Mutations in a helical minibinder against IsdG

The starting design was a 71-residue minibinder of four helices, set against IsdG, a heme-degrading monooxygenase from Bacillales. Every structure and outcome described here came from a model's prediction, and none from an experiment.

Target sequence: MIVVQNKFQTKKGFGEKMGAAFTKNDLETFKGFIRVEVLLTQGVEETDELSVNMYWEDKESFETWRNSDSFKKSHARPAEGSSEAKTESPIISNKISIFDVVAVKEGAVTK

Starting design: MSRRERYRRILLDVIETYRRKGETELVDIFQEVLNDLDNGKVSADYVERVLNIFADHGFMVVRETLERYSQ

The predicted pose of the binder on its target:
């Protein structure tokens, strides 16, 4: 199981709005998609920091979905990276990270 | 057609489709981007980046609209 994370810096307030919308994607029918999780970092004063975590069964499942986008193949775009943008822009920057999930411990869910 | 006009048309099509689907939260997000483009606050390159982020996160209306304009 992997996590594909896109971590955004946004203008204050926009990250919260964007976060509310991200669970409305159309990935639930794609093979190997597990869930999307959206996290808003607490204690950030001047901007919002939003982490969008896509859970996939494996990297192959994620790449199969990602490589199905013919538009991306035609336009050769960066999939990840930090970039500088004007502070007035709703999305200021983003960084993509891919993680192996190496361990999980569940809490007690007995109530 | 200029890049600005191309991405403006893409935004309008995305907004129209989400409006017809009743997705008011997504309409509001893309309308804000469109207003910023029309007011000169953001560039066509910025709009392209926003659209690709949503396409990359499985918003198929956005992905399919971008594909239609890639011809």
């Amino acid at each position: 199981m992997i996590v594909v994370q896109n971590k955004f810096q946004t203008k204050k307030g926009f990250g919260e709005k964007m976060g509310a919308a991200f669970t409305k994607n159309d990935l639930e029918t794609f093979k190997g998609f597990i869930r999307v999780e959206v996290l808003l970092t607490q204690g950030v004063e001047e901007t919002d920091e939003l982490s969008v975590n896509m859970y996939w069964e494996d990297k192959e499942s994620f790449e199969t979905w990602r490589n199905s986008d013919s538009f991306k193949k035609s336009h050769a775009r960066p999939a990840e990276g930090s970039s500088e943008a004007k502070t007035e822009s709703p999305i200021i920057s983003n960084k993509i990270s891919i993680f192996d999930v190496v361990a999980v411990k569940e809490g007690a869910v007995t109530k | 057609m200029s890049r600005r006009e191309r991405y403006r048309r893409i935004l309008l099509d995305v907004i129209e489709t989400y409006r017809r689907k009743g997705e008011t939260e997504l309409v509001d997000i893309f309308q804000e981007v469109l207003n910023d483009l029309d007011n000169g606050k953001v560039s066509a390159d910025y709009v392209e980046r926003v659209l690709n982020i949503f396409a990359d996160h499985g918003f198929m209306v956005v992905r399919e609209t971008l594909e239609r304009y890639s011809q």

Binder helix 3 lay at the center of the interface, with Y46 on the target's S89–I91 loop and I53, F54 and H57 against a patch around target F8 and F22. Helix 2 and the preceding loop offered glutamates to target K11, K17 and K24, while helix 4 covered target F71.

Each step mutated the reference, meaning the best design up to that point. Below, mutated residues belong to the binder, and the partners they touched belong to the target.

1. I29W enlarged a helix 2 residue that rested on target K17. Predicted affinity was essentially unchanged, and the starting design remained the reference. The tryptophan also reached M18, but binder E23 and E32 lost their salt bridges to target K24 and K11, which may have offset the gain.

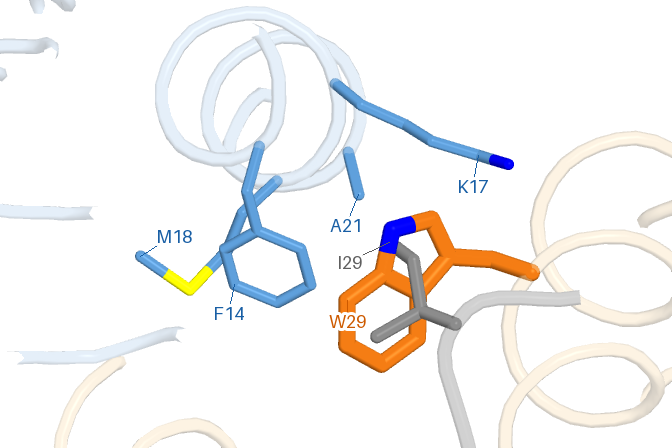
I29W near target F14, K17 and M18, with the old side chain in gray, the new one in orange and target residues in blue. Here and below, any dashes link polar atoms that lie close in one sampled model; a bond that most other predictions lack is treated as absent in the text.

2. Y46R and F54Y changed helix 3. Y46 had lain along target S89, P90 and I91, hydrogen bonding to the I91 backbone, and F54 had touched F22. The pair was predicted to bind worse and was dropped. Y54 still met F22, whereas R46 kept only S89, so a looser hold on that loop was the likelier cause.

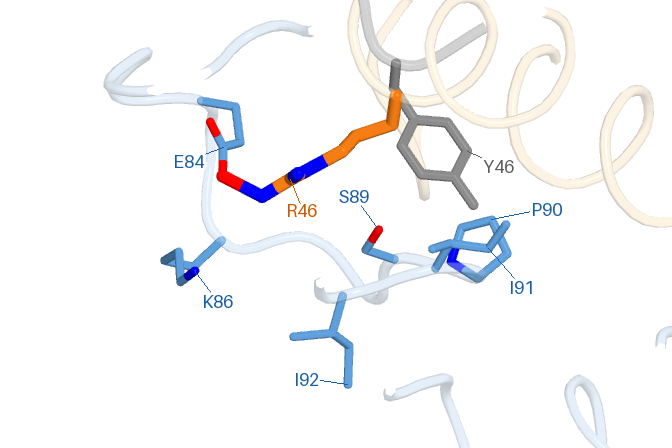
Y46R beside target S89, P90 and I91.

3. Y7M, E32Y and H57N came together. Y7, in helix 1, had grazed target F71 and R77; E32, in helix 2, had paired with K11 and K17 and touched F14; H57 had sat among N6, F22, V52 and M54. Predicted affinity held level, and none was kept. M7 had no lasting partner, Y32 met F14 and P90 and hydrogen bonded to K11, and N57 retained only F22 and a backbone hydrogen bond to N25. Gains and losses may have balanced.

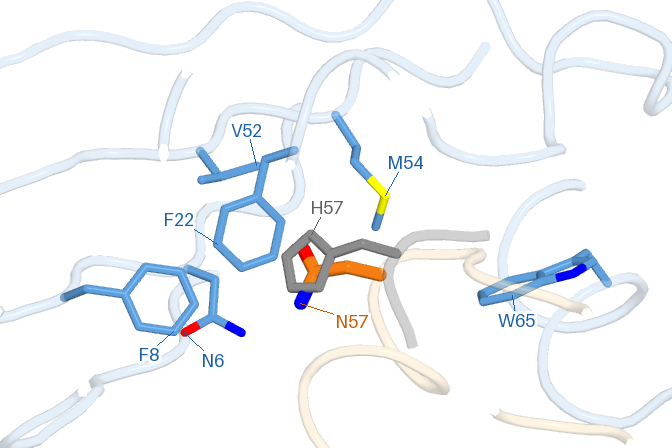
H57N among target N6, F22, V52 and M54.

4. H57N alone shortened the helix 3 side chain lodged among target N6, F22, V52 and M54. This design was predicted to bind about as well as the reference, which stayed. Asparagine again kept F22 and the backbone bond to N25, suggesting that histidine's deeper reach added little in this setting.

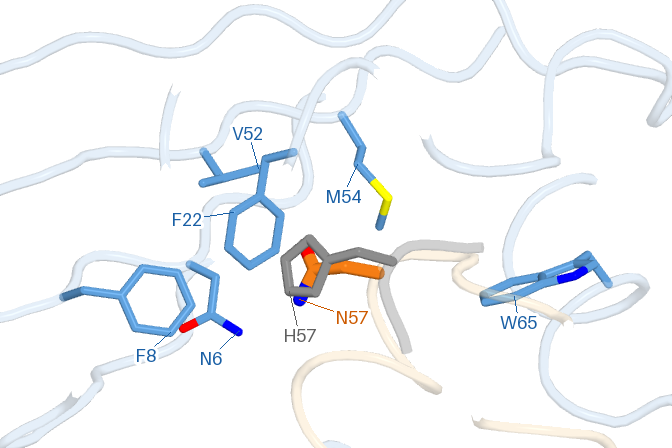
H57N with target F8, F22, V52 and W65.

5. G58H and F59A altered the loop after helix 3, and S70Y altered helix 4. G58 had shared a backbone hydrogen bond with target D26, F59 had covered F22, K24 and N25, and binder S70 had touched F71. With no real change in predicted affinity, the reference stood. The binder shifted: H58 reached L27, F30 and W65, Y70 added H75, and A59 only brushed the surface. The new contacts perhaps made up for the missing phenyl ring.

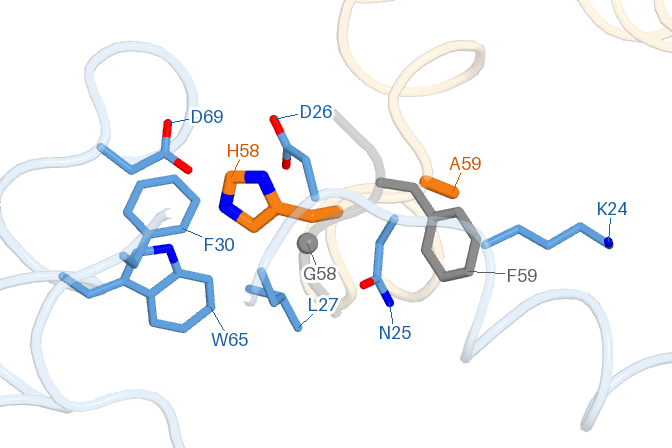
G58H and F59A near target K24, N25, D26, L27 and W65.

6. V42Y replaced a loop residue just within reach of target S89 and P90. Predicted affinity stayed about the same, and valine was retained. Tyrosine lay along E88, S89 and P90 and hydrogen bonded to K11, but binder Y46 lost its bond to target I91, possibly trading one hold on this loop for another.

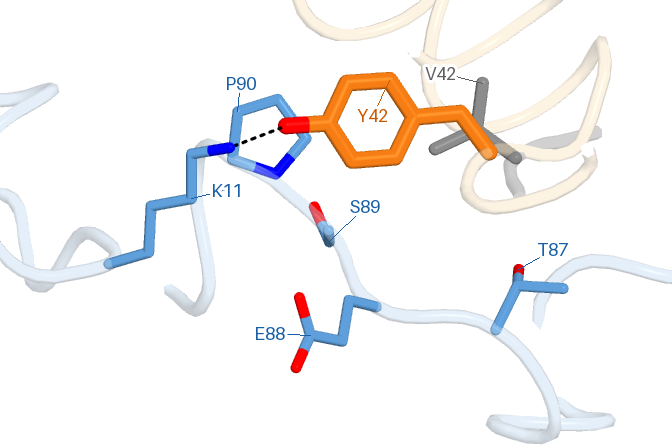
V42Y beside target K11, E88, S89 and P90.

7. R49V removed a helix 3 arginine that hydrogen bonded to target N94. The variant was predicted to bind no better or worse and was set aside. Valine touched P78 and G81 instead, so a small nonpolar contact apparently served as well as the polar one.

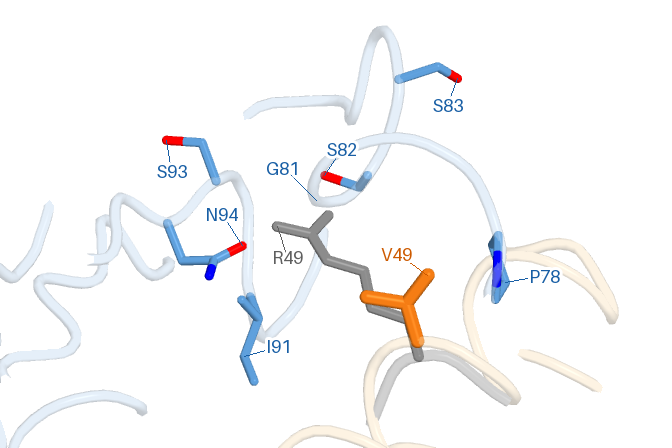
R49V near target P78, G81 and N94.

8. Y7M was paired with L66Y in helix 4. Y7 had skimmed target F71 and R77, and L66 had leaned on F71. Predicted affinity hardly moved, leaving the reference in place. M7 made no stable contact and Y66 still met F71, so the larger ring seemed to add little.

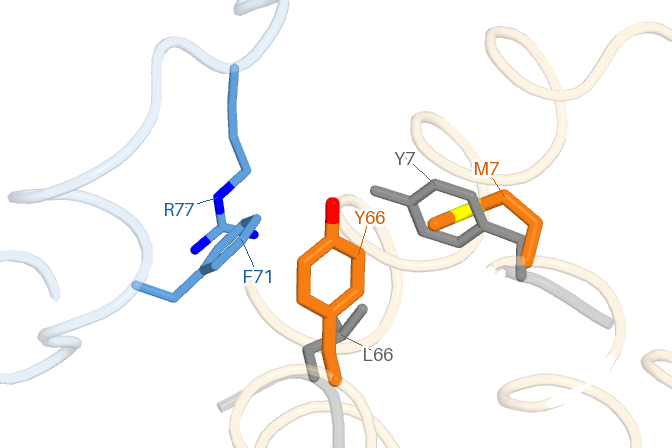
L66Y and Y7M with target F71 and R77.

9. E25D and E32Y changed helix 2, where E25 had formed a salt bridge with target K24, and E32 had paired with K11 and K17 and touched F14. Predicted affinity increased greatly, and this design became the reference. D25 switched to K17, joined by binder D28, while Y32 lay against K11, F14 and P90. The ring probably covered nonpolar surface while the aspartates took over the pairing with K17. E32Y had brought no net gain with other mutations in step 3, and neither change was tested alone.

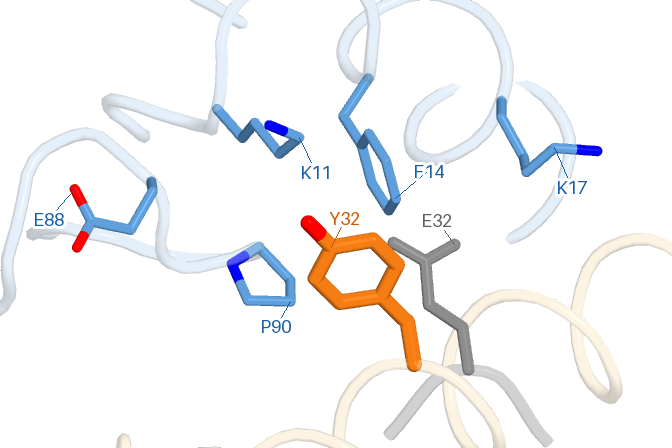
E32Y among target K11, F14, K17 and P90.

10. R49W, F59E and E67L were made together. In the new reference, R49 only brushed target E80, I92 and N94; F59 covered A21, F22, K24 and N25; and E67 met target S70 and F71, close to the like-charged D69. The variant was predicted to bind better, and all three mutations were carried forward. W49 spread across P78, G81, S82 and I91–S93, E59 kept only A21, and L67 had no persistent partner. The broad indole contact was a plausible cause, though relief of repulsion near D69 may also have helped.

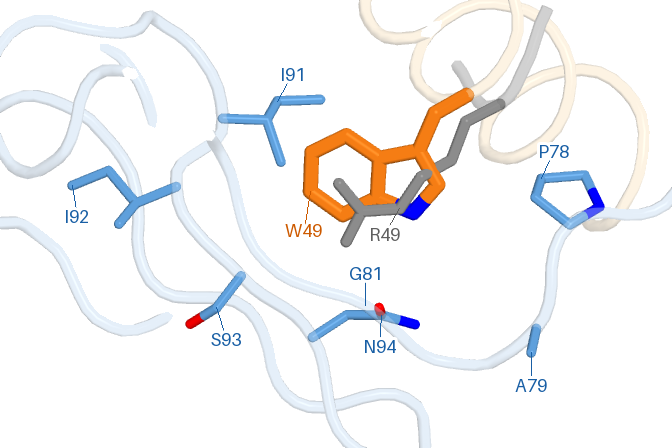
R49W with target P78, G81, I91, I92 and S93.

11. Y46M replaced the tyrosine that now touched target S83 and S89 and hydrogen bonded to the I91 backbone. Predicted affinity decreased sharply, so tyrosine stayed. Methionine reached K86 and S89 without making that bond, and binder V50 lost contact with target I91. This single mutation suggested that a flexible nonpolar chain could not replace the rigid, hydroxyl-bearing ring.

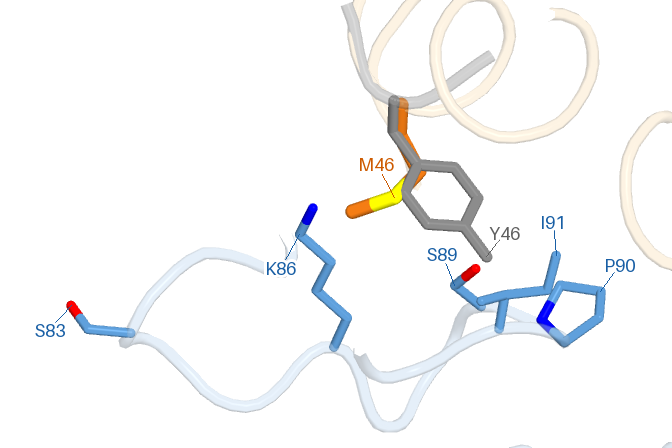
Y46M beside target S83, K86, S89 and I91.

12. Y46L, D56M and L67E spanned helices 3 and 4. Y46 had held target S83, S89 and I91, D56 had formed a salt bridge with R66, and L67 had lacked a regular partner. The combination was predicted to bind much worse and was discarded. In a shifted pose, L46 touched P78 and S89, M56 met W65 and I96, and E67 remained free. Given step 11, losing the tyrosine could have been enough, although the broken salt bridge may have contributed.

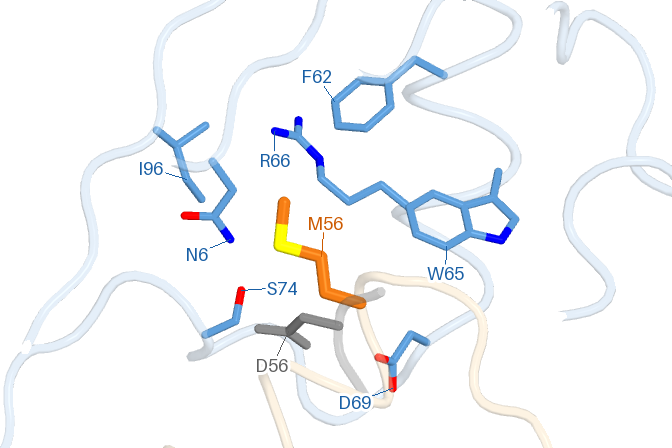
D56M near target W65, R66 and I96.

13. R63E reversed the charge of a helix 4 residue that paired with target D26 and rested on F71. Little happened to predicted affinity, and the reference was kept. Glutamate lost the salt bridge and only grazed F71, implying that these contacts carried little weight.

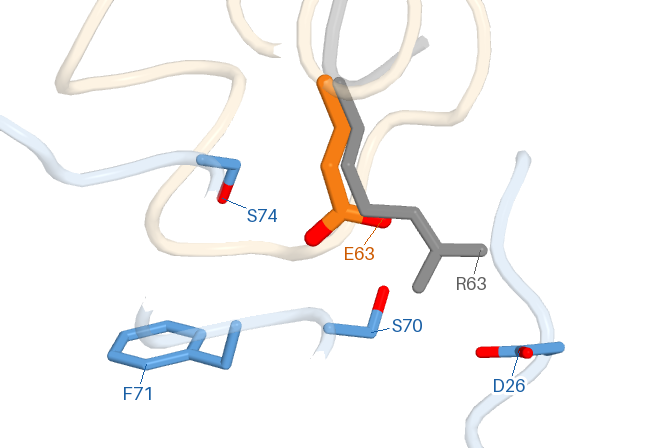
R63E with target D26 and F71.

14. E23Q, D36N and K41M removed charges in and around helix 2. E23 had formed a salt bridge with target K24, D36 had lightly touched E88 and P90, and K41 had just reached A85. A large decrease in predicted affinity followed, and all three were dropped. Q23 scarcely met K24, N36 bonded to the E88 backbone, and M41 lay against E88. Binder L26, I29 and F54 also lost contacts, so wider loosening may have mattered along with the salt bridge.

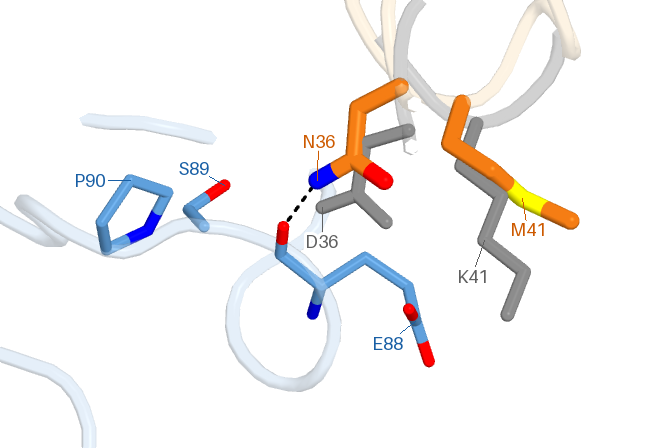
D36N and K41M beside target E88, S89 and P90.

15. I29W was tried on the current reference, where isoleucine touched target F14, K17 and M18. Predicted affinity increased, making this the new reference. Tryptophan kept those partners, added P90 and I91, and hydrogen bonded to the F14 backbone, although binder D25 and D28 lost their salt bridges to target K17. The same mutation had been neutral in step 1. The intervening changes, perhaps Y32 one helical turn away, seemed to let the indole span the target's helix and loop.

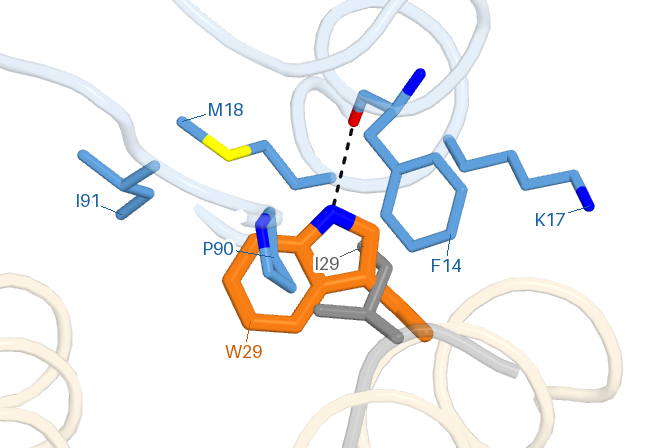
I29W among target F14, K17, M18, P90 and I91.

16. W29I and H57N shrank two side chains. W29 had stretched from target F14, K17 and M18 to P90 and I91, and H57 had contacted N6, F8, F22 and V52, with a backbone bond to N25. The result was predicted to bind worse and was not kept. I29 lost the loop contacts and the F14 hydrogen bond, and N57 retained only F22. Undoing step 15 could explain the decrease, so any cost of H57N remained uncertain.

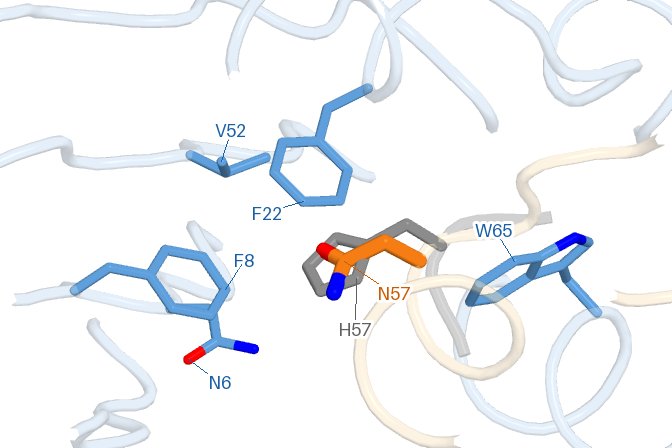
H57N near target N6, F8, F22 and V52.

17. E23Q and L67F changed the loop glutamate paired with target K24 and the helix 4 leucine that now touched F71. Predicted affinity was comparable, and the reference stayed. Q23 still lay against K24 without the charge pairing, and F67 met K73. The salt bridge thus looked dispensable here, and was perhaps not the whole explanation for step 14.

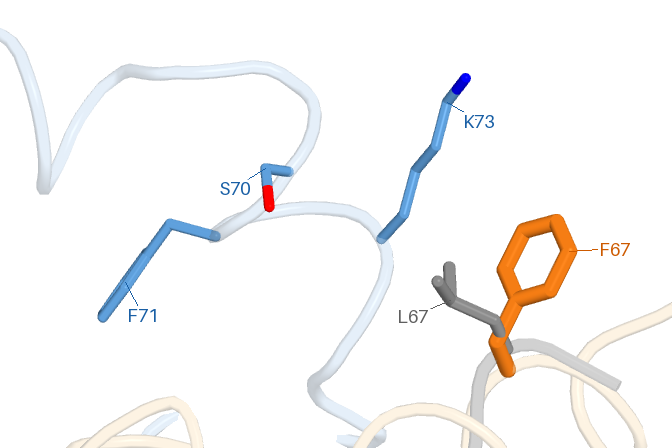
L67F beside target S70, F71 and K73.

18. Y46R was combined with E59A. Y46 had touched target S89 and I91 and bonded to the I91 backbone, while E59 had rested on A21. This design was predicted to bind far worse and was set aside. The pose moved, with R46 hydrogen bonding to S89 and the I91 backbone and A59 touching A21 and F22. Since the backbone bond survived, the missing aromatic ring was a likely cause, though E59A was not tested separately.

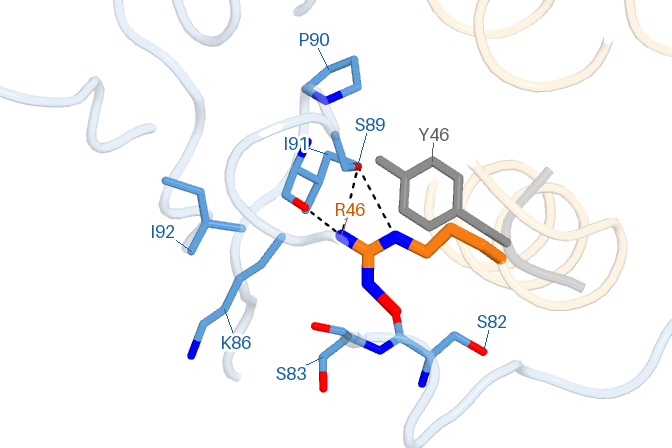
Y46R with target K86, S89, P90 and I91.

The best design was the reference from step 15, carrying E25D, I29W, E32Y, R49W, F59E and E67L. It was predicted to bind far better than the start, and its interface was modelled with confidence.

Final design: MSRRERYRRILLDVIETYRRKGETDLVDWFQYVLNDLDNGKVSADYVEWVLNIFADHGEMVVRETLLRYSQ

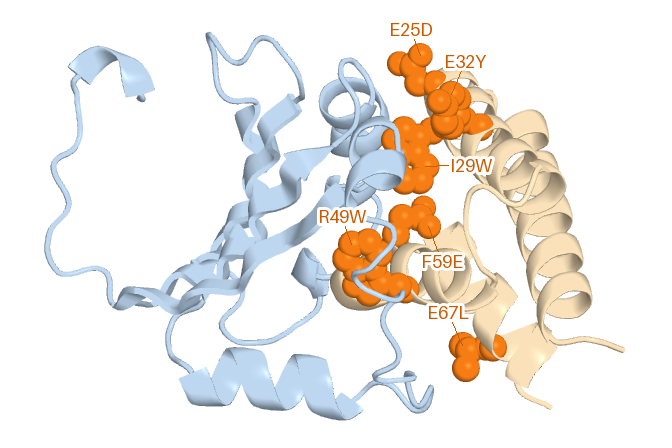
The final complex, with IsdG in pale blue, the binder in pale orange and side chains that differ from the start as orange spheres.

The predictions favored large aromatic side chains around the target's S89–I91 loop. Tyrosine at binder position 46 had the strongest support, since every design with methionine, leucine or arginine there was predicted to bind worse. Binder W29 and Y32 linked that loop to the helix bearing target F14, and binder W49 covered target P78, I91 and S93. W29 helped only in the later background, while Y32 arrived with D25, and W49 with E59 and L67, so the predictions supported these as combinations.

Binder I53 and H57 covered target F8 and F22, although asparagine was tolerated at 57 in the starting design. Acidic residues at binder positions 23, 25 and 56 faced target K24, K17 and R66. The predictions gave little reason to add bulk to helix 4 near target F71, and they weighed against neutralizing binder E23, D36 and K41 together and, above all, against giving up Y46.